The nanobody covered a patch of a bacterial DUF427 domain-containing protein where strands and neighbouring loops presented aromatic side chains among smaller polar, acidic and aliphatic ones. All structures and outcomes here came from computational prediction rather than measurement, and real binding may differ.

The target sequence was: MKAIWNNKVIAQSNNTVLVQGNEYFPPDSILKEYFSMTELHTTCPLKGVASYYNINVDGDENLEGAWFYPNPKPGYENISNYVAFWNGIKIEHD

The starting nanobody sequence was: QVQLVESGGGLVQAEGSLRLSCLVSGDTSSILREGWYRQAPGKQREFVARIDYRGTLKYADSVRGRFTISKDNSKKTLYLQMGSLQPEDTAVYYCRLEGPDGYWGQGTQVTVSS

Predicted complex (target, then binder):
Amino acid sequence: MKAIWNNKVIAQSNNTVLVQGNEYFPPDSILKEYFSMTELHTTCPLKGVASYYNINVDGDENLEGAWFYPNPKPGYENISNYVAFWNGIKIEHD
Amino acid sequence: QVQLVESGGGLVQAEGSLRLSCLVSGDTSSILREGWYRQAPGKQREFVARIDYRGTLKYADSVRGRFTISKDNSKKTLYLQMGSLQPEDTAVYYCRLEGPDGYWGQGTQVTVSS
């Protein structure tokens, strides 16, 4: 499984978890140089409070393009700190 | 569960105006952007206008200066004010919510006669 922005692989893993239609990448599978923290938080009633990354590949920014749950609600512990993508980031299946 | 109900479409003569409404219900706490798309017959769905959670507005070049997006949080309603309408604005207009989860409305027809 690969996540791609601006023709660059920004995350890659064979150990992603599919939850409610989103592929969640292990936290050690992201290429950290492309990611920066935001202060944005949103609340999912099922999964808890999401935190967001901005993504920047060679000056091409994708604001809030990735999210993760540092403290997910019960039933979702297996995606703690796992990273999912939206906003035009391409997910390629191997 | 989120539901989107569009209204305000119809038939209008060229140079006329319409206001589209999108009533939003359900839990929108994960929604980061709200907007409008349109699809003319035989064409792909295209971006029209959006407003993000910071209040930043964006318009397609083809509608800039003629269309205005706004929202009323107390009424949970997203608006598209369309002015100086032309026949090429004829399309089905869709309300769109964007975020980790995304939602589409069912669409409302706008037909601009010459």

Residues were numbered sequentially along each chain, without an antibody numbering scheme. In the starting model, all three of the binder's complementarity-determining loops reached the target. From CDR1, Ser29 hydrogen-bonded to the backbone of target Thr43, Leu32 lay against Leu40, Tyr52 and Trp86, and Arg33 hydrogen-bonded to Asn87. From CDR2, Tyr53 and Arg54 both met target Glu64, while Pro100 of CDR3 rested on target Tyr52 and Trp67. Each round made one replacement in the working design, meaning the best design up to that point.

The first round tried Gly99Ile, and predicted binding dropped sharply. Gly99, in CDR3, had only grazed target Trp86, and with isoleucine there the binder could not be placed on the target with confidence. Glycine needs little room and allows backbone angles that other residues resist, so a branched side chain may have crowded the site or bent the loop.

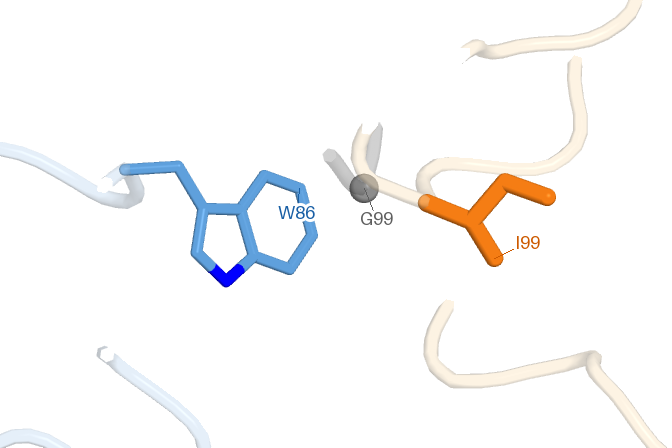
Gly99Ile is shown beside target Trp86, with the old side chain in gray, the new one in orange and target residues in blue. The close-ups each come from a single predicted structure, whose polar contacts are dashed; the text counts only contacts that most of the models share.

The Tyr53Phe variant was predicted to be a stronger binder than the working design. The CDR2 tyrosine had lain against target Leu40 and Glu64 and hydrogen-bonded to the glutamate. Phenylalanine gave up that bond but stayed against both residues. The hydroxyl therefore seemed dispensable, and a less polar ring may have suited the neighbouring leucine better. Phe53 was carried forward.

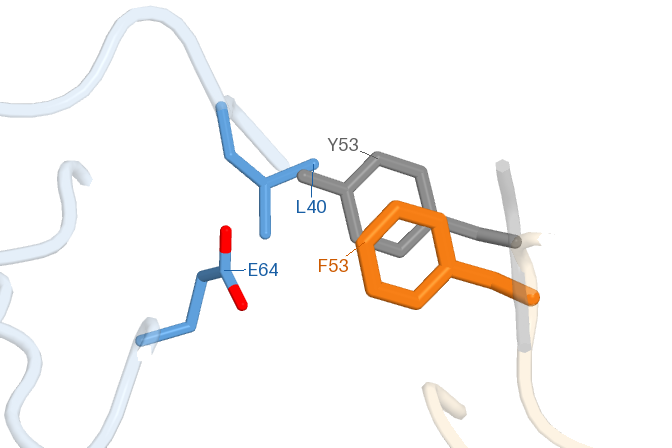
Tyr53Phe is shown with target Leu40 and Glu64.

Introduced into the new working design, Arg54Ser produced a large loss in modelled binding. Arg54 had formed a salt bridge from CDR2 to target Glu64, and the serine variant had no reliable docked position. Serine is short and neutral, so it presumably could supply neither the reach nor the charge that the glutamate called for.

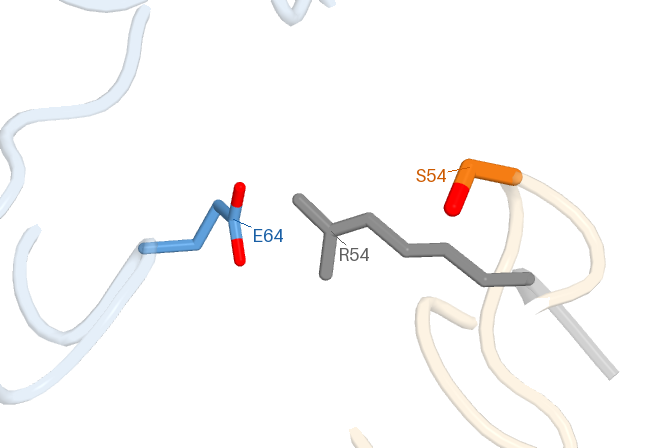
Arg54Ser is shown with target Glu64.

With Ser29Gln, the binder roughly matched the working design in predicted binding. The CDR1 serine's hydrogen bond to the backbone of target Thr43 gave way to glutamine lying against the same residue. One modest contact had apparently been traded for another, and Ser29 stayed.

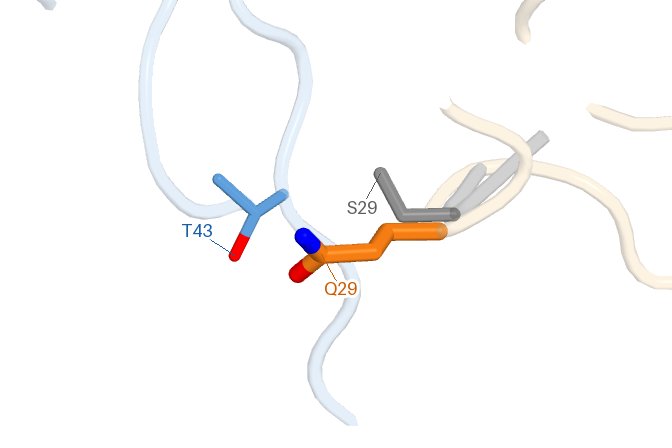
Ser29Gln is shown with target Thr43.

Computed affinity after Arg54Tyr was greatly reduced. The salt bridge to target Glu64 was no longer possible, and no trustworthy complex emerged. Tyrosine is long and can donate a hydrogen bond, so the result suggested that size and polarity could not stand in for a positive charge.

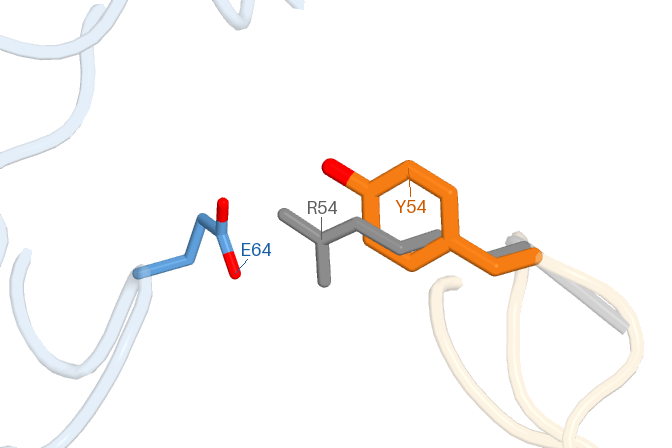
Arg54Tyr is shown near target Glu64, with the variant laid onto the earlier design's pose.

For Pro100Gln, the prediction was much improved binding. In the working design, the CDR3 proline had rested on target Tyr52 and Trp67, with its backbone hydrogen-bonded to Asn22. Glutamine kept the backbone bond, added hydrogen bonds to Tyr52, Trp67 and Tyr69, and lay against Trp67 and Tyr69. Its amide can both donate and accept, which probably suited the tyrosine hydroxyls and the tryptophan's ring NH. The gain came despite the loss of a salt bridge between binder Asp101 and target Lys47. Gln100 joined Phe53 in the working design.

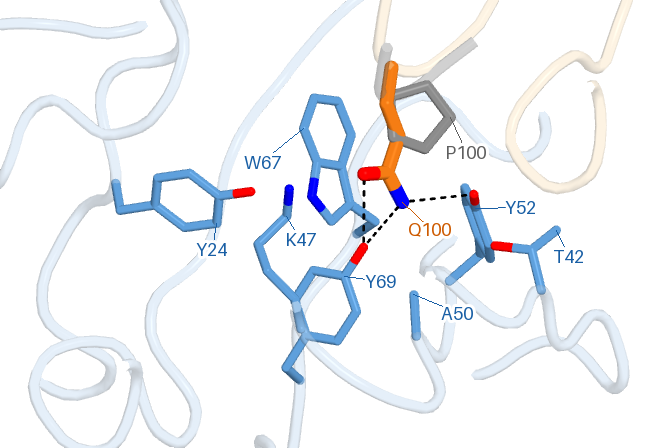
Pro100Gln is shown among target Tyr24, Thr42, Lys47, Ala50, Tyr52, Trp67 and Tyr69.

Gly99Lys was tried next, and binding fell steeply in the model. Where glycine had brushed target Trp86, lysine left the binder without a dependable placement. Lysine is flexible and can lie favorably over an aromatic ring, yet it fared as isoleucine had, which hinted that the difficulty went beyond branching.

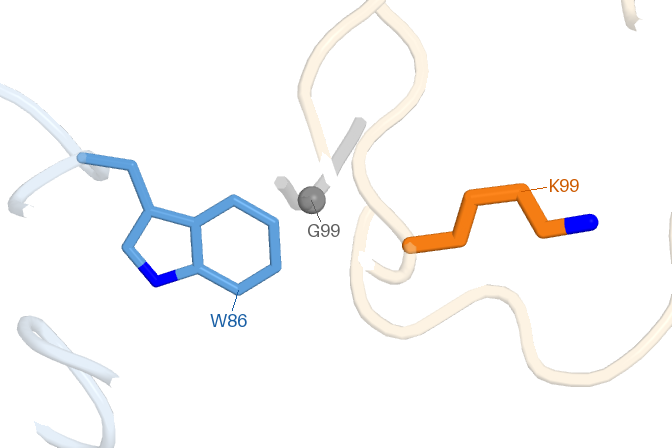
Gly99Lys is shown beside target Trp86.

The Gly99Asp variant was expected to be a far weaker binder than the working design. Again the light touch on target Trp86 gave way to an uncertain complex. Hydrophobic, positive and negative side chains had now given the same result, pointing to a need for glycine's small size or backbone freedom.

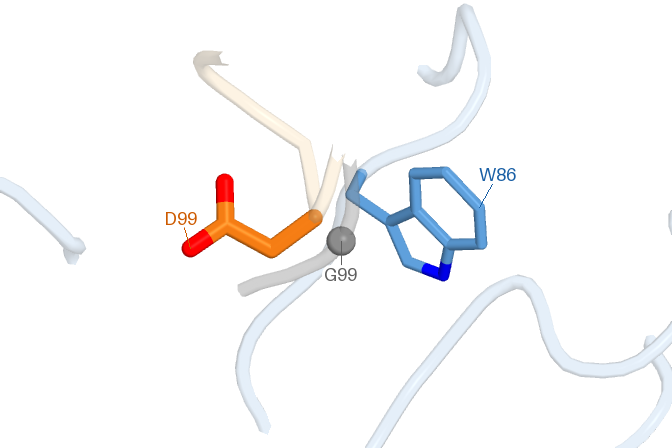
Gly99Asp is shown near target Trp86, with the variant laid onto the earlier design's pose.

Placed in the working design, Arg54Leu caused a large loss in predicted binding. Leucine made no lasting contact with the target, whereas arginine had paired with Glu64. A hydrocarbon side chain has little to offer a carboxylate. Like serine and tyrosine, it lacked positive charge, the simplest explanation for all three losses.

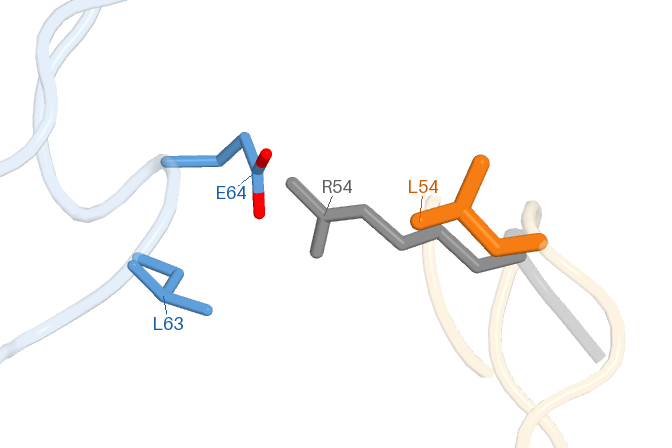
Arg54Leu is shown with target Leu63 and Glu64.

Leu32Ile left the binder far behind the working design in computed binding. Isoleucine at this CDR1 position touched the same target residues as leucine had, Leu40, Tyr52 and Trp86, but binder Gln100 lost its hydrogen bond to target Trp67. Moving the branch closer to the backbone may have changed the fit enough to disturb CDR3. The contacts accounted only partly for so large an effect.

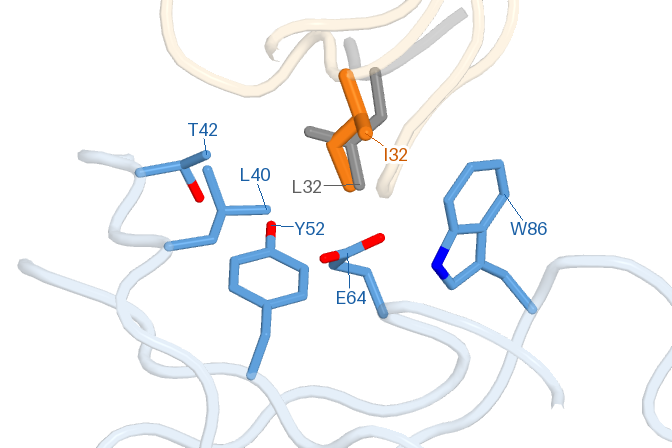
Leu32Ile is shown among target Leu40, Thr42, Tyr52, Glu64 and Trp86.

Predicted affinity after Glu98Val was reduced. Glu98, in CDR3, had lain against target Trp86, and valine did too, so the contacts did not explain the decline. Glutamate's longer, unbranched stem or its charge may have mattered. A more hydrophobic residue beside a tryptophan was not automatically an advantage.

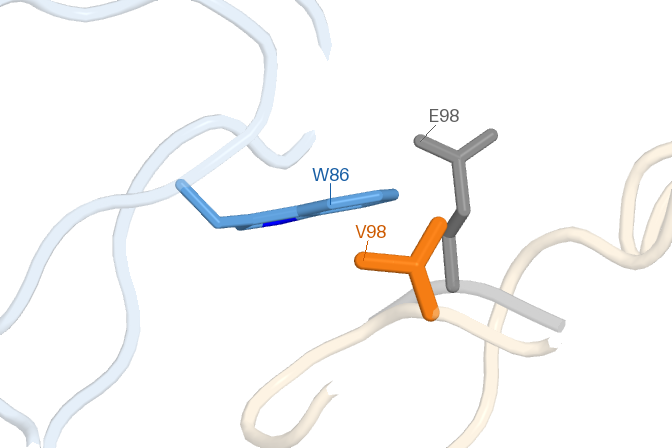
Glu98Val is shown beside target Trp86.

For Ser29Ala, modelled binding was essentially unchanged. Alanine could not make serine's hydrogen bond to the backbone of target Thr43 and only skimmed Thr42 and Thr43. Together with the glutamine result, this suggested that the bond contributed little by itself. Ser29 was again retained.

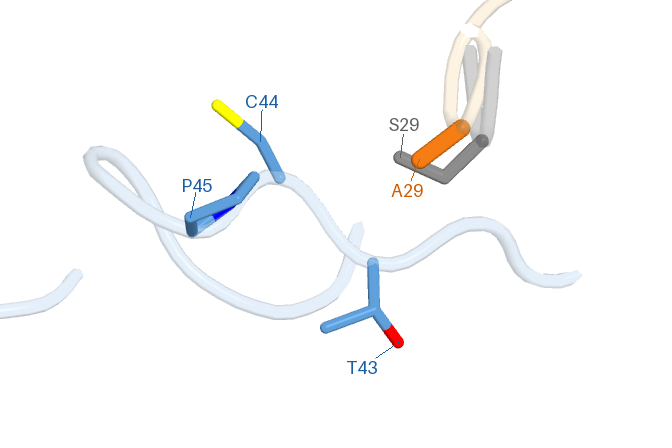
Ser29Ala is shown with target Thr43, Cys44 and Pro45.

When Ser30Val was tried, predicted binding rose. Ser30, in CDR1, had made no consistent contact with the target, while valine settled against Cys44. A compact nonpolar side chain suits cysteine's fairly hydrophobic sulfur, and it probably put an unused position to work. Val30 was carried forward with Phe53 and Gln100.

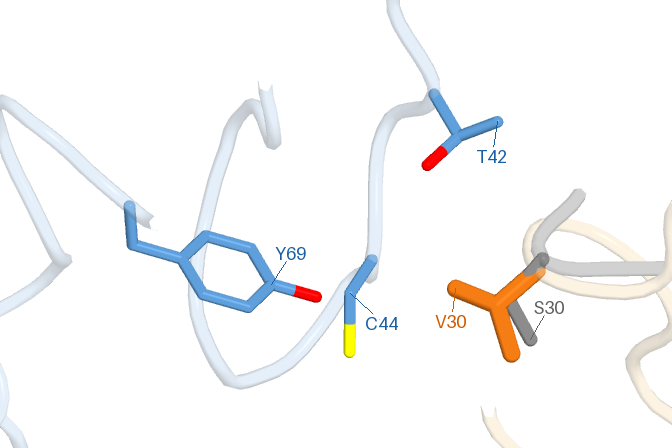
Ser30Val is shown with target Thr42, Cys44 and Tyr69.

The Glu98Tyr variant was modelled as a much weaker binder than the working design. Glutamate had rested on target Trp86, but with tyrosine no convincing arrangement of the two proteins was found. Although aromatic rings can stack, this one may have been too bulky for the space. Both tyrosine and valine had also removed a negative charge, so shape and charge could not be separated as causes.

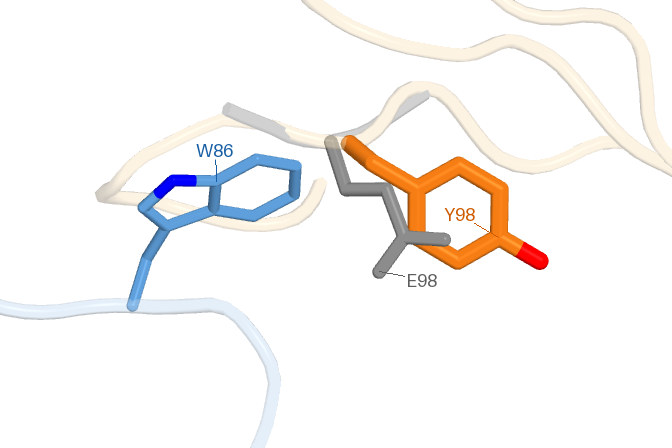
Glu98Tyr is shown near target Trp86, with the variant laid onto the earlier design's pose.

Introducing Gln100Pro, a return to the starting residue, produced a large loss in expected binding. Proline still lay on target Trp67, but the hydrogen bonds to Asn22, Tyr52, Trp67 and Tyr69 disappeared, as did the packing against Tyr69. This supported the view that the site rewarded polar bonding as well as surface contact, even with Val30 present.

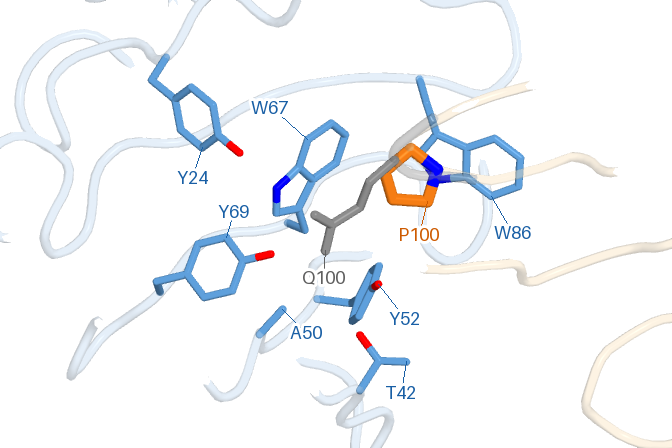
Gln100Pro is shown among target Tyr24, Thr42, Ala50, Tyr52, Trp67, Tyr69 and Trp86.

With Arg33Phe, the binder fell far short of the working design in predicted binding. The CDR1 arginine had stretched along target Trp86 and hydrogen-bonded to Asn87, and the phenylalanine variant could not be docked reliably. A phenyl ring might cover a tryptophan, but it has no polar tip for the asparagine, which may have been the missing feature.

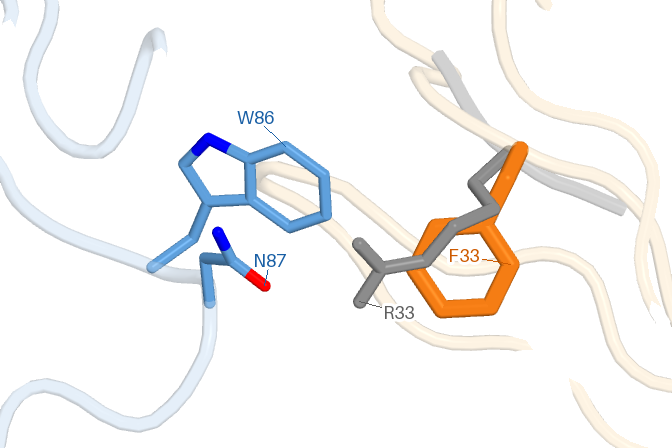
Arg33Phe is shown near target Trp86 and Asn87, with the variant laid onto the earlier design's pose.

Modelled affinity after Asp27Ser was reduced. Asp27, in CDR1, had leaned on target Pro45, whereas serine held no stable contact. Binder Val30 gained a contact with target Thr42, and Ser29 lost its bond to the Thr43 backbone. These changes along the loop suggested that CDR1 had shifted.

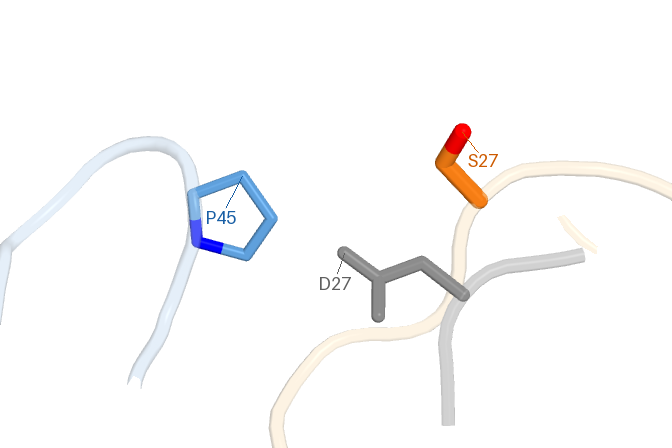
Asp27Ser is shown beside target Pro45.

For Arg33Ala, the prediction was greatly weakened binding. Alanine removed the chain that had covered target Trp86 and reached Asn87, and the binder's position became uncertain. Since a small side chain had fared as poorly as a large ring, arginine's combination of length and a charged, hydrogen-bonding tip seemed to be what counted.

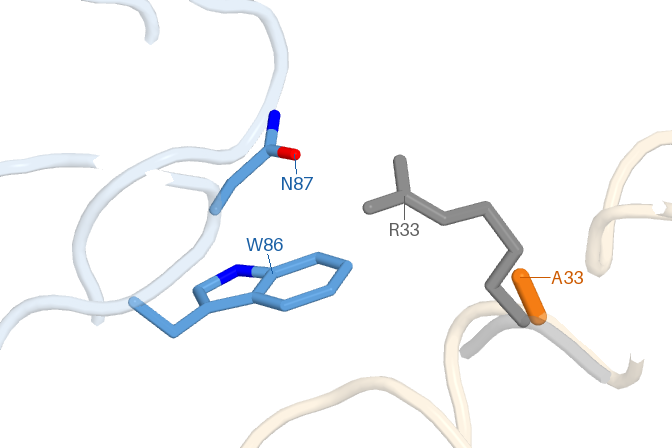
Arg33Ala is shown near target Trp86 and Asn87, with the variant laid onto the earlier design's pose.

Asp27Asn was tried, and binding dropped in the model. Despite being close to aspartate in shape, asparagine did not hold the contact with target Pro45. As with serine, binder Val30 picked up target Thr42 and Ser29 lost its bond to Thr43, and this time Leu32 also came away from target Leu40. Proline offers no charge to pair with, so the carboxylate may have helped indirectly by setting the shape of CDR1.

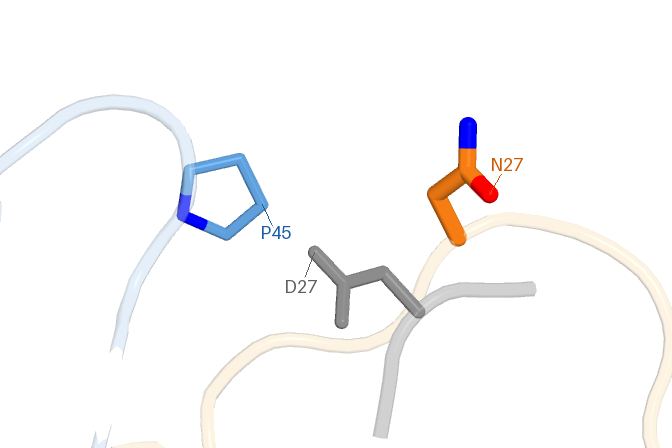
Asp27Asn is shown beside target Pro45.

The best design overall carried Ser30Val, Tyr53Phe and Pro100Gln. It was predicted to bind far better than the starting nanobody, and its interface was modelled with confidence.

Its sequence was: QVQLVESGGGLVQAEGSLRLSCLVSGDTSVILREGWYRQAPGKQREFVARIDFRGTLKYADSVRGRFTISKDNSKKTLYLQMGSLQPEDTAVYYCRLEGQDGYWGQGTQVTVSS

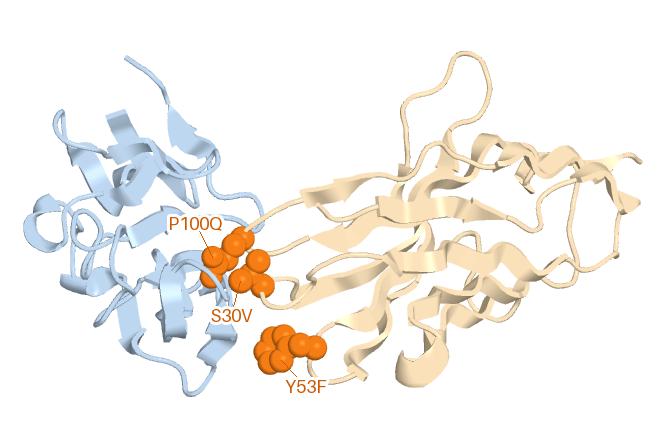
The whole final complex is shown with the target in pale blue, the binder in pale orange and the side chains that differ from the start as orange spheres.

Taken together, the predictions favored a binder that met the target's aromatic residues with both close packing and hydrogen bonds. The largest gain came from glutamine at binder position 100, bonding to target Tyr52, Trp67 and Tyr69. Arginine was favored at binder position 54, opposite Glu64, and at 33, along Trp86 and Asn87. Nonpolar side chains were preferred at three binder positions: leucine at 32 against Leu40, Tyr52 and Trp86, phenylalanine at 53 beside Leu40 and Glu64, and valine at 30 on Cys44. The models also favored keeping the binder's Gly99 and Glu98 next to target Trp86, and its Asp27 by target Pro45, while position 29 accepted serine, glutamine or alanine about equally. They argued against adding a side chain at 99, returning to proline at 100, neutralizing either arginine or the acids at 27 and 98, and assuming that a near match, such as isoleucine for leucine at 32, would be harmless.